User: Which surface does this nanobody cover on its target, an Ig-like C2-type domain of human immunoglobulin superfamily member 10?

Target: PPLINGLYTNRTVIKATAVRHSKKHFDCRAEGTPSPEVMWIMPDNIFLTAPYYGSRITVHKNGTLEIRNVRLSDSADFICVARNEGGESVLVVQLEVL

Starting nanobody: EVQLLESGGGEVQPGGSLRLSCAASGFTVSDYWMSWYRQAPGKQREWVSIILPTGVTRYAESVKGRFTISRDNAKNTLYLQMSSLRAEDTAVYYCARPLDRNRPFRPDDEDAYWGQGTLVTVKP

Expert: It covers mostly strands, where the target's hydrophobic Met39, Ile41, Phe47, Ile79, Val81 and Val90 lie beside polar Asn45, Arg83 and Glu88. All structures and binding outcomes here are computed predictions, not measurements. Numbering is sequential along each chain, not an antibody scheme.

User: In the binder's CDR2, Leu52 grazes target Val81, Glu88 and Val90, Gly55 grazes target Arg11, and Tyr59's backbone hydrogen-bonds to target Asn45. Is L52V/G55Q/Y59N worth pursuing for binding?

Expert: No, predicted binding is far worse. No reliable pose emerges, so contacts cannot explain why.

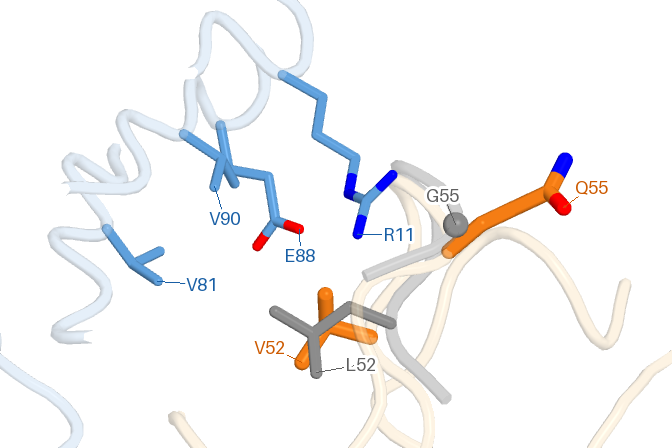
L52V/G55Q near target Arg11, Val81 and Glu88, with old side chains gray, new ones orange and target residues blue. In every panel, a dashed line is a polar contact in that particular model; only those that persist from model to model count as bonds in the text.

User: CDR1's Trp33 touches target Met39, Ile41, Phe47 and Val81 and hydrogen-bonds to Glu88, which binder Pro53 also touches. Does W33I/P53H weaken binding?

Expert: Yes, greatly, in the prediction. Placement becomes uncertain, perhaps because isoleucine lacks tryptophan's broad ring and hydrogen-bond donor.

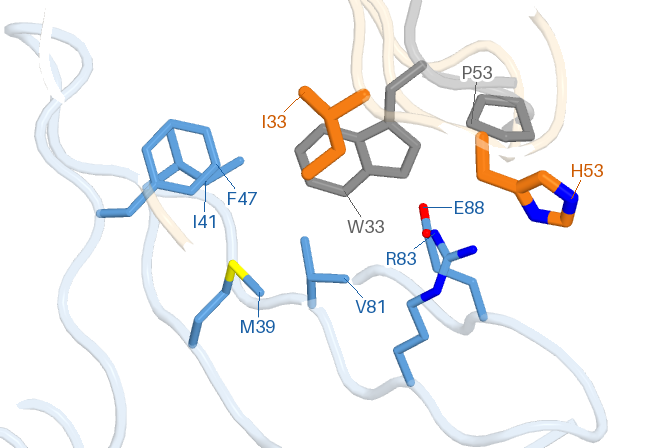
W33I/P53H with target Met39, Phe47 and Glu88.

User: In CDR3, Arg101's backbone bonds to target Arg83, while Arg103 and Phe105 skim target Arg83 and Phe47 respectively. Categorise R101S/R103E/F105Y: affinity-enhancing, affinity-reducing or affinity-neutral.

Expert: Strongly affinity-reducing, as modelled. Without a dependable pose, the cause stays open.

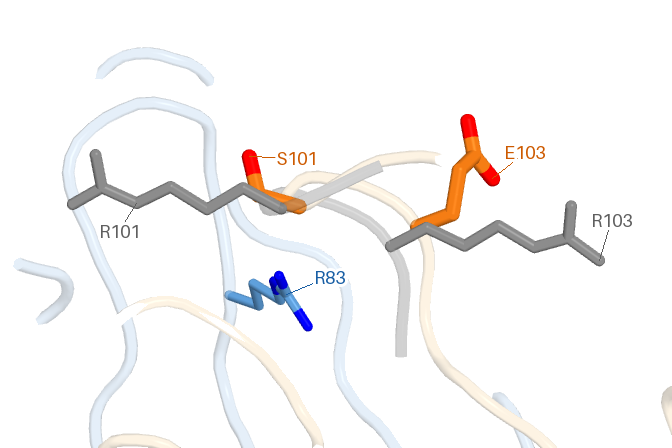
R101S/R103E beside target Arg83.

User: Binder Arg58 lies against target Ile41 and Ile79, bonding to Asn45 and the backbone of Ile41, Met42 and Pro43. Binder Tyr59 and Arg103 sit as before. Is R58W/Y59A/R103Y worth pursuing?

Expert: No, this candidate is predicted to bind far worse. Its pose is unsettled, possibly because tryptophan cannot reproduce arginine's fan of hydrogen bonds.

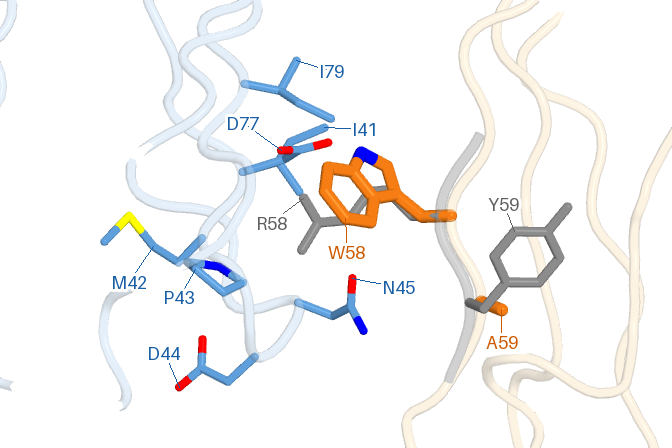
R58W/Y59A laid onto the earlier pose, with target Ile41, Asn45 and Ile79.

User: Binder Pro53 touches target Glu88, and CDR3's Pro104 touches target Met39 and Arg83. Does P53L/P104M weaken binding?

Expert: No, it strengthens predicted binding and becomes the working design. Binder Leu53 and Thr54 gain hydrogen bonds to target Glu88, and Met104 rests on target Met39, though binder Arg58 loses its bond to target Ile41. Replacing proline frees a backbone NH, which plausibly suits the glutamate, but neither edit is tested alone.

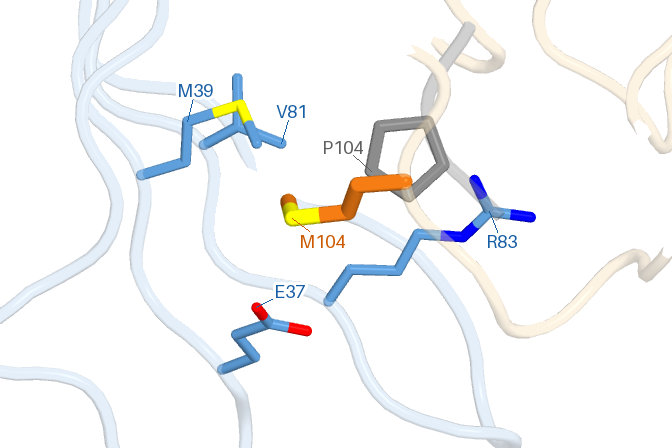
P104M with target Met39 and Arg83.

User: Binder Trp33 still meets target Met39, Phe47, Val81 and Glu88, and Arg101 bonds to target Arg83. How would you categorise W33I/R101Q?

Expert: Sharply affinity-reducing, by prediction. Binder Gln101 keeps the backbone bond, but Ile33 contacts only target Arg83, suggesting that the hydrophobic patch needs the larger ring.

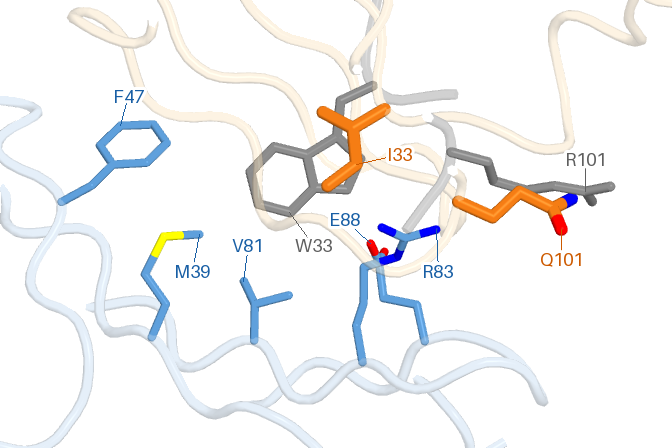
W33I/R101Q with target Met39, Phe47 and Arg83.

User: Binder Thr54 bonds to target Arg11 and Glu88 and touches Val90. Binder Arg101 bonds to target Arg83, which Asn102 in CDR3 now only brushes. Is T54D/R101Y/N102D worth pursuing?

Expert: No, expected binding is far worse. There is no trustworthy pose; the added acids might repel target Glu85 and Glu88.

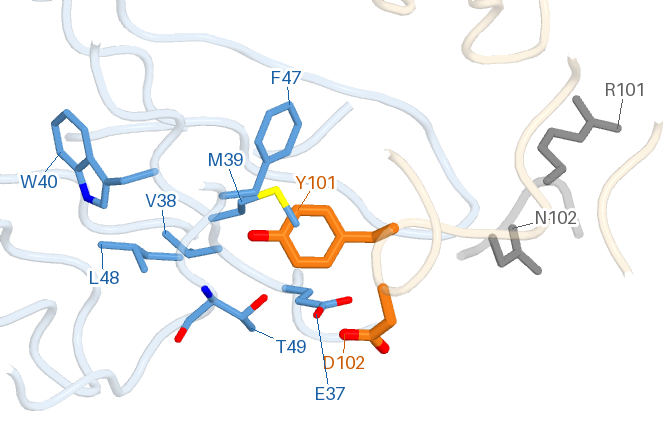
R101Y/N102D laid onto the earlier pose, with target Glu37, Met39 and Phe47.

User: Binder Leu53 touches and bonds to target Glu88, and CDR3's Pro107 rests on target Phe47. Does L53Y/P107I weaken binding?

Expert: Yes, the predicted loss is large. Yet both positions keep their contacts, binder Ile107 adds target Asn45, and binder Asp31 bonds to target Arg83. The contacts do not explain this result.

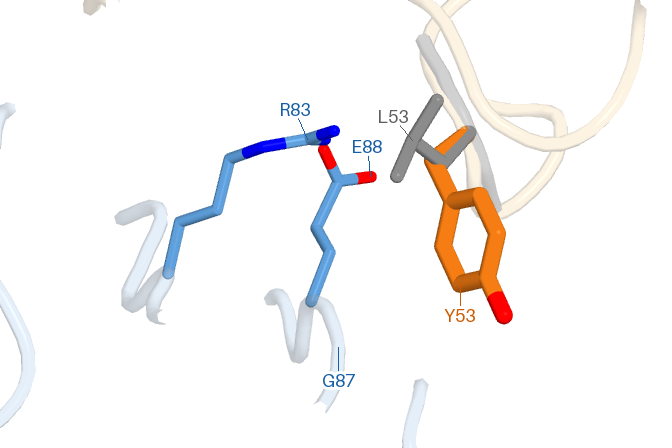
L53Y with target Arg83, Gly87 and Glu88.

User: Binder Trp33 covers the hydrophobic patch and, like Leu53, bonds to target Glu88; binder Arg106 has no stable partner. Categorise W33E/L53K/R106F.

Expert: Heavily affinity-reducing, as computed. No clear pose forms, and putting a charge against the hydrophobic patch is a plausible cost.

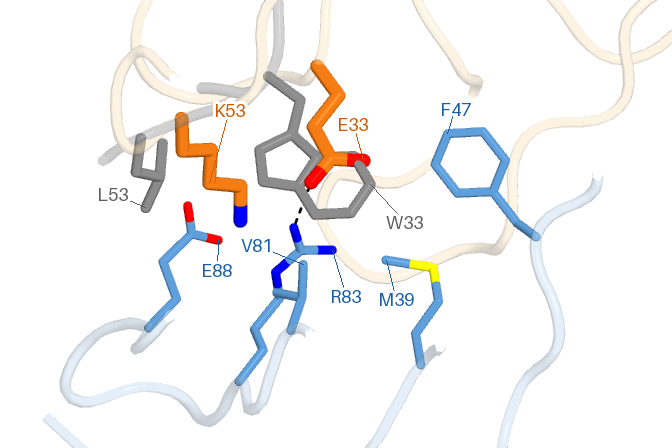
W33E/L53K with target Met39, Val81 and Glu88.

User: Binder Arg58 bonds to target Met42, Pro43 and Asn45, binder Arg101 bonds to target Arg83, and binder Arg106 remains unengaged. Is R58K/R101H/R106Y worth pursuing?

Expert: No, it is predicted to bind worse. Binder Lys58 keeps target Ile41, Ile79 and Asn45 but loses the backbone bonds, while His101 only skims target Arg83. These losses probably outweigh binder Tyr106's new contact with target Phe47.

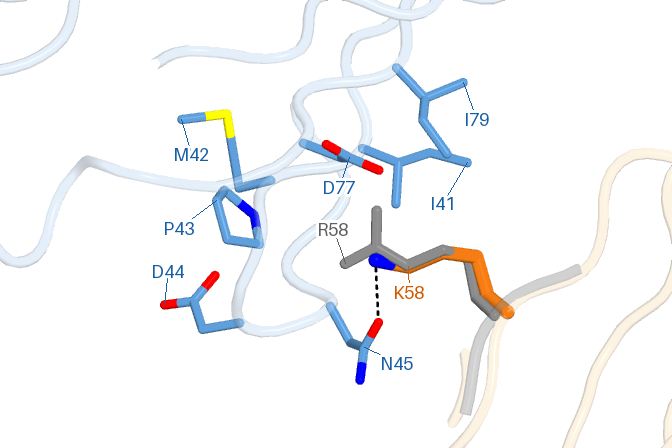
R58K with target Met42, Pro43 and Asn45.

User: CDR1's Asp31 grazes target Arg83, binder Thr54 engages target Arg11, Glu88 and Val90, and binder Arg58 has the same network. Does D31K/T54S/R58H weaken binding?

Expert: Yes, modelled binding falls. Binder Lys31 finds no lasting partner, Ser54 keeps only its bonds to target Glu88, and His58 misses target Pro43. Binder Tyr59 also releases target Asn45. The smaller CDR2 side chains may lack the necessary reach.

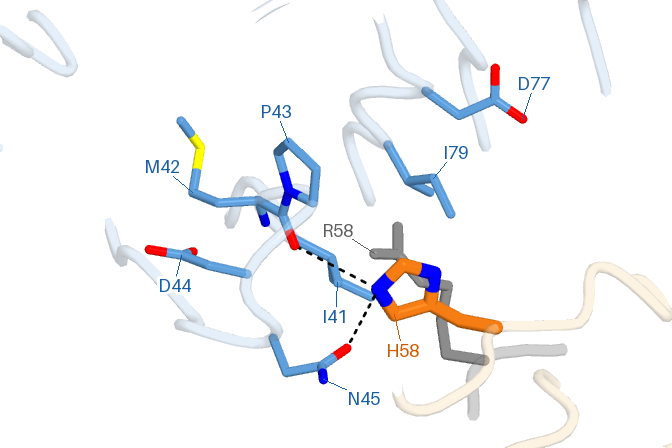
R58H with target Met42, Pro43 and Asn45.

User: In CDR3, Asn102 brushes target Arg83, Phe105 brushes target Phe47, and Asp108 has no consistent contact. Categorise N102L/F105G/D108E.

Expert: Affinity-enhancing in the prediction, so these edits join the working design. Binder Leu102 lies against target Glu85, whose backbone now bonds to binder Arg101. Binder Gly105 and Glu108 make no steady contact. Leucine may suit the glutamate's aliphatic stem, and glycine may let the loop settle, but their contributions cannot be separated.

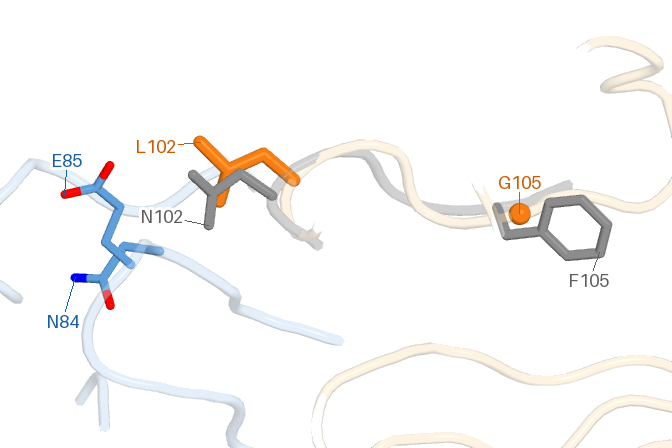
N102L/F105G with target Asn84 and Glu85.

User: Binder Leu52 skims target Ile41, Val81, Glu88 and Val90. Binder Arg58 keeps its network, and Arg101 bonds to target Arg83 and Glu85. Is L52K/R58Y/R101W worth pursuing?

Expert: No, computed binding is far worse. The candidate has no convincing placement, perhaps because aromatic rings cannot replace the arginines' bonds to the target backbone.

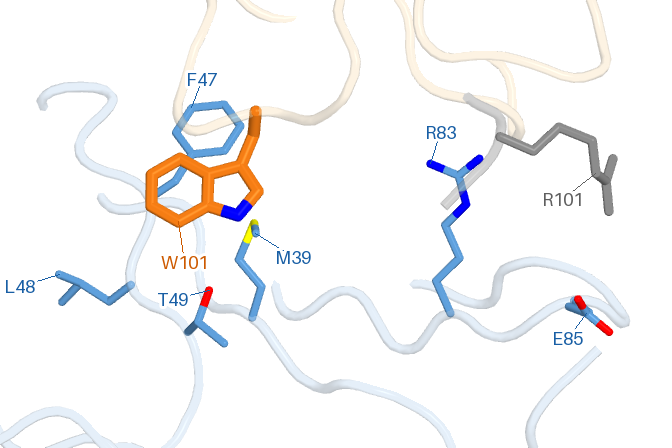
R101W laid onto the earlier pose, with target Phe47, Arg83 and Glu85.

User: Binder Thr54 bonds to target Glu88 and touches Val90, while binder Arg58 bonds to target Met42, Pro43 and Asn45. Does T54Y/R58W weaken binding?

Expert: Yes, severely, as modelled. Binder Tyr54 touches target Gly87 and Glu88, and Trp58 touches target Asp77, Ile79 and Val92, but neither hydrogen-bonds. Bulk seems a poor substitute for polar pairing here.

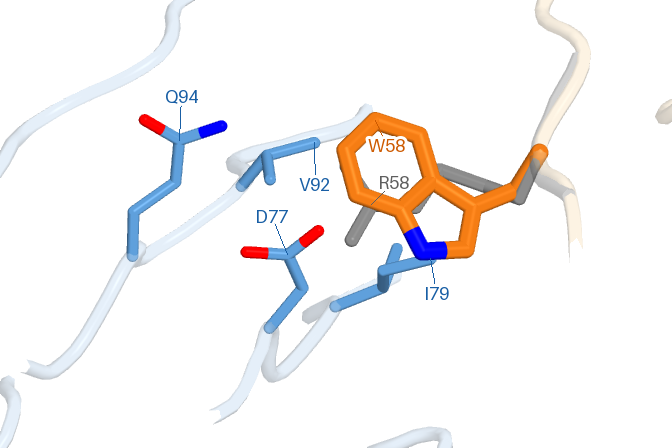
R58W with target Asp77, Ile79 and Val92, the old binder laid onto the new pose.

User: Binder Leu53 touches target Arg83 and, with Thr54, bonds to target Glu88; binder Arg106 now rests on target Phe47. Categorise L53S/T54S/R106N.

Expert: Predicted to be strongly affinity-reducing. Both serines bond to target Glu88, but the edited positions lose their packing against target Arg83, Val90 and Phe47, and binder Arg101 releases target Glu85. Hydrogen bonds alone appear insufficient.

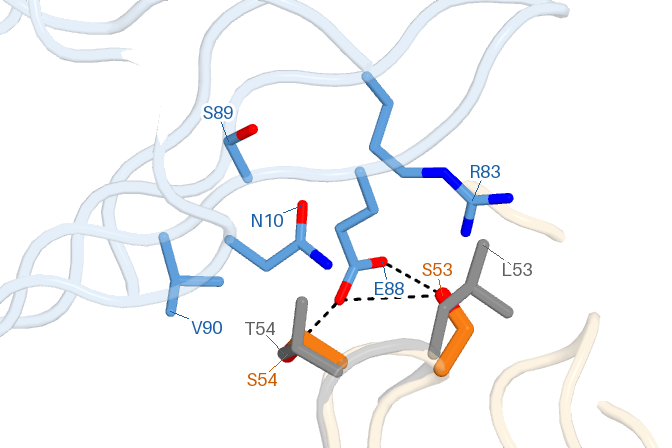
L53S/T54S with target Arg83, Glu88 and Val90.

User: Binder Arg101 bonds to target Arg83 and Glu85, and binder Arg106 touches target Phe47. Is R101Y/R106D worth pursuing?

Expert: No, it is expected to bind far worse. The pose is unresolved; losing positive charge near the target's glutamates could contribute.

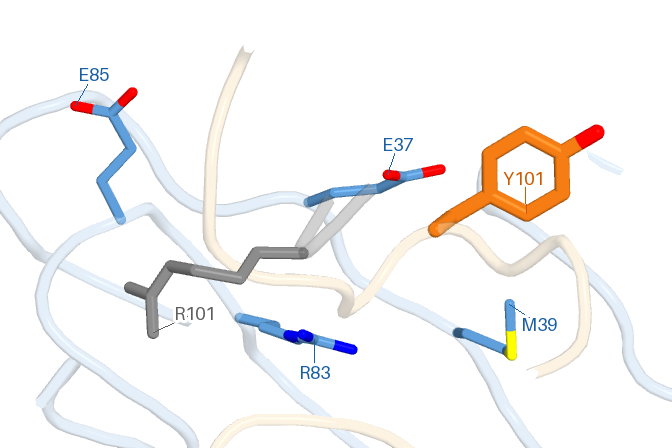
R101Y laid onto the earlier pose, with target Glu37, Arg83 and Glu85.

User: Binder Met104 spans target Glu37, Met39 and Arg83, with binder Thr54 on target Glu88 and Val90, and binder Arg106 on target Phe47. Does T54S/M104I/R106N weaken binding?

Expert: Yes, predicted binding drops. Binder Ser54 keeps threonine's contacts, Ile104 loses target Glu37, and Asn106 trades packing for a bond to target Phe47's backbone. The shorter CDR3 side chains probably cover less surface.

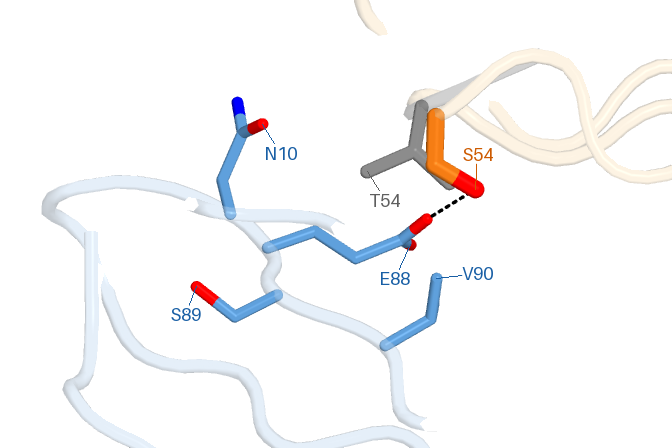
T54S with target Glu88 and Val90.

User: CDR2's Ile50 grazes target Phe47, and binder Met104 spans target Glu37, Met39 and Arg83. Categorise I50Y/M104Q.

Expert: Greatly affinity-reducing, as computed. Binder Tyr50 meets target Phe47, but Gln104 makes only a backbone bond to target Arg83. Binder Trp33 loses target Met39, and binder Arg58 exchanges target Ile41 and Pro43 for Asp77, suggesting that added bulk or polarity disturbs neighbouring contacts.

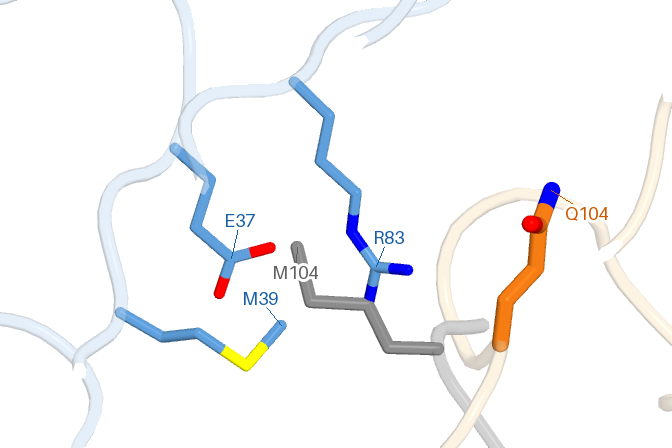
M104Q with target Glu37, Met39 and Arg83.

User: Which design comes out best?

Expert: The one carrying P53L/N102L/P104M/F105G/D108E, with a confidently modelled interface and far better predicted binding than the start.

Final nanobody: EVQLLESGGGEVQPGGSLRLSCAASGFTVSDYWMSWYRQAPGKQREWVSIILLTGVTRYAESVKGRFTISRDNAKNTLYLQMSSLRAEDTAVYYCARPLDRLRMGRPEDEDAYWGQGTLVTVKP

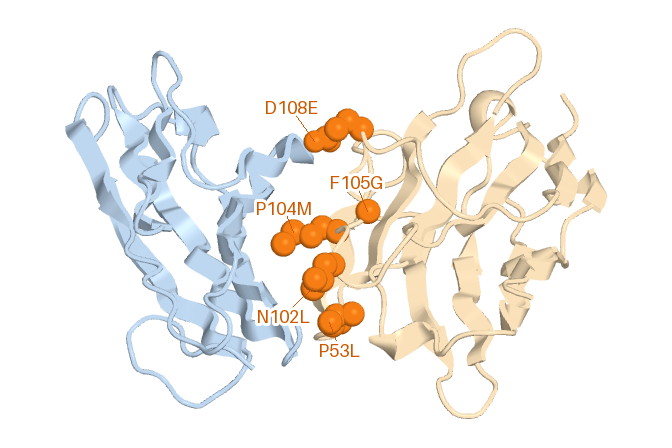
The whole final complex, with the target pale blue, the binder pale orange and changed side chains as orange spheres.

User: What does this target want from a binder?

Expert: The predictions favor tryptophan at binder position 33, covering target Met39, Phe47 and Val81, and arginine at 58, bonding to target Met42, Pro43 and Asn45. They favor binder Leu53 and Thr54, which combine packing with hydrogen bonds around target Glu88. In CDR3, they favor Arg101 and Leu102 at target Glu85, flexible, hydrophobic Met104 over target Met39, and Arg106 and Pro107 against target Phe47.

They disfavor smaller or acidic residues at binder position 33, aromatics at 58 or 101, and trading packing for small polar side chains. Every candidate combines edits, so these individual preferences remain inferences.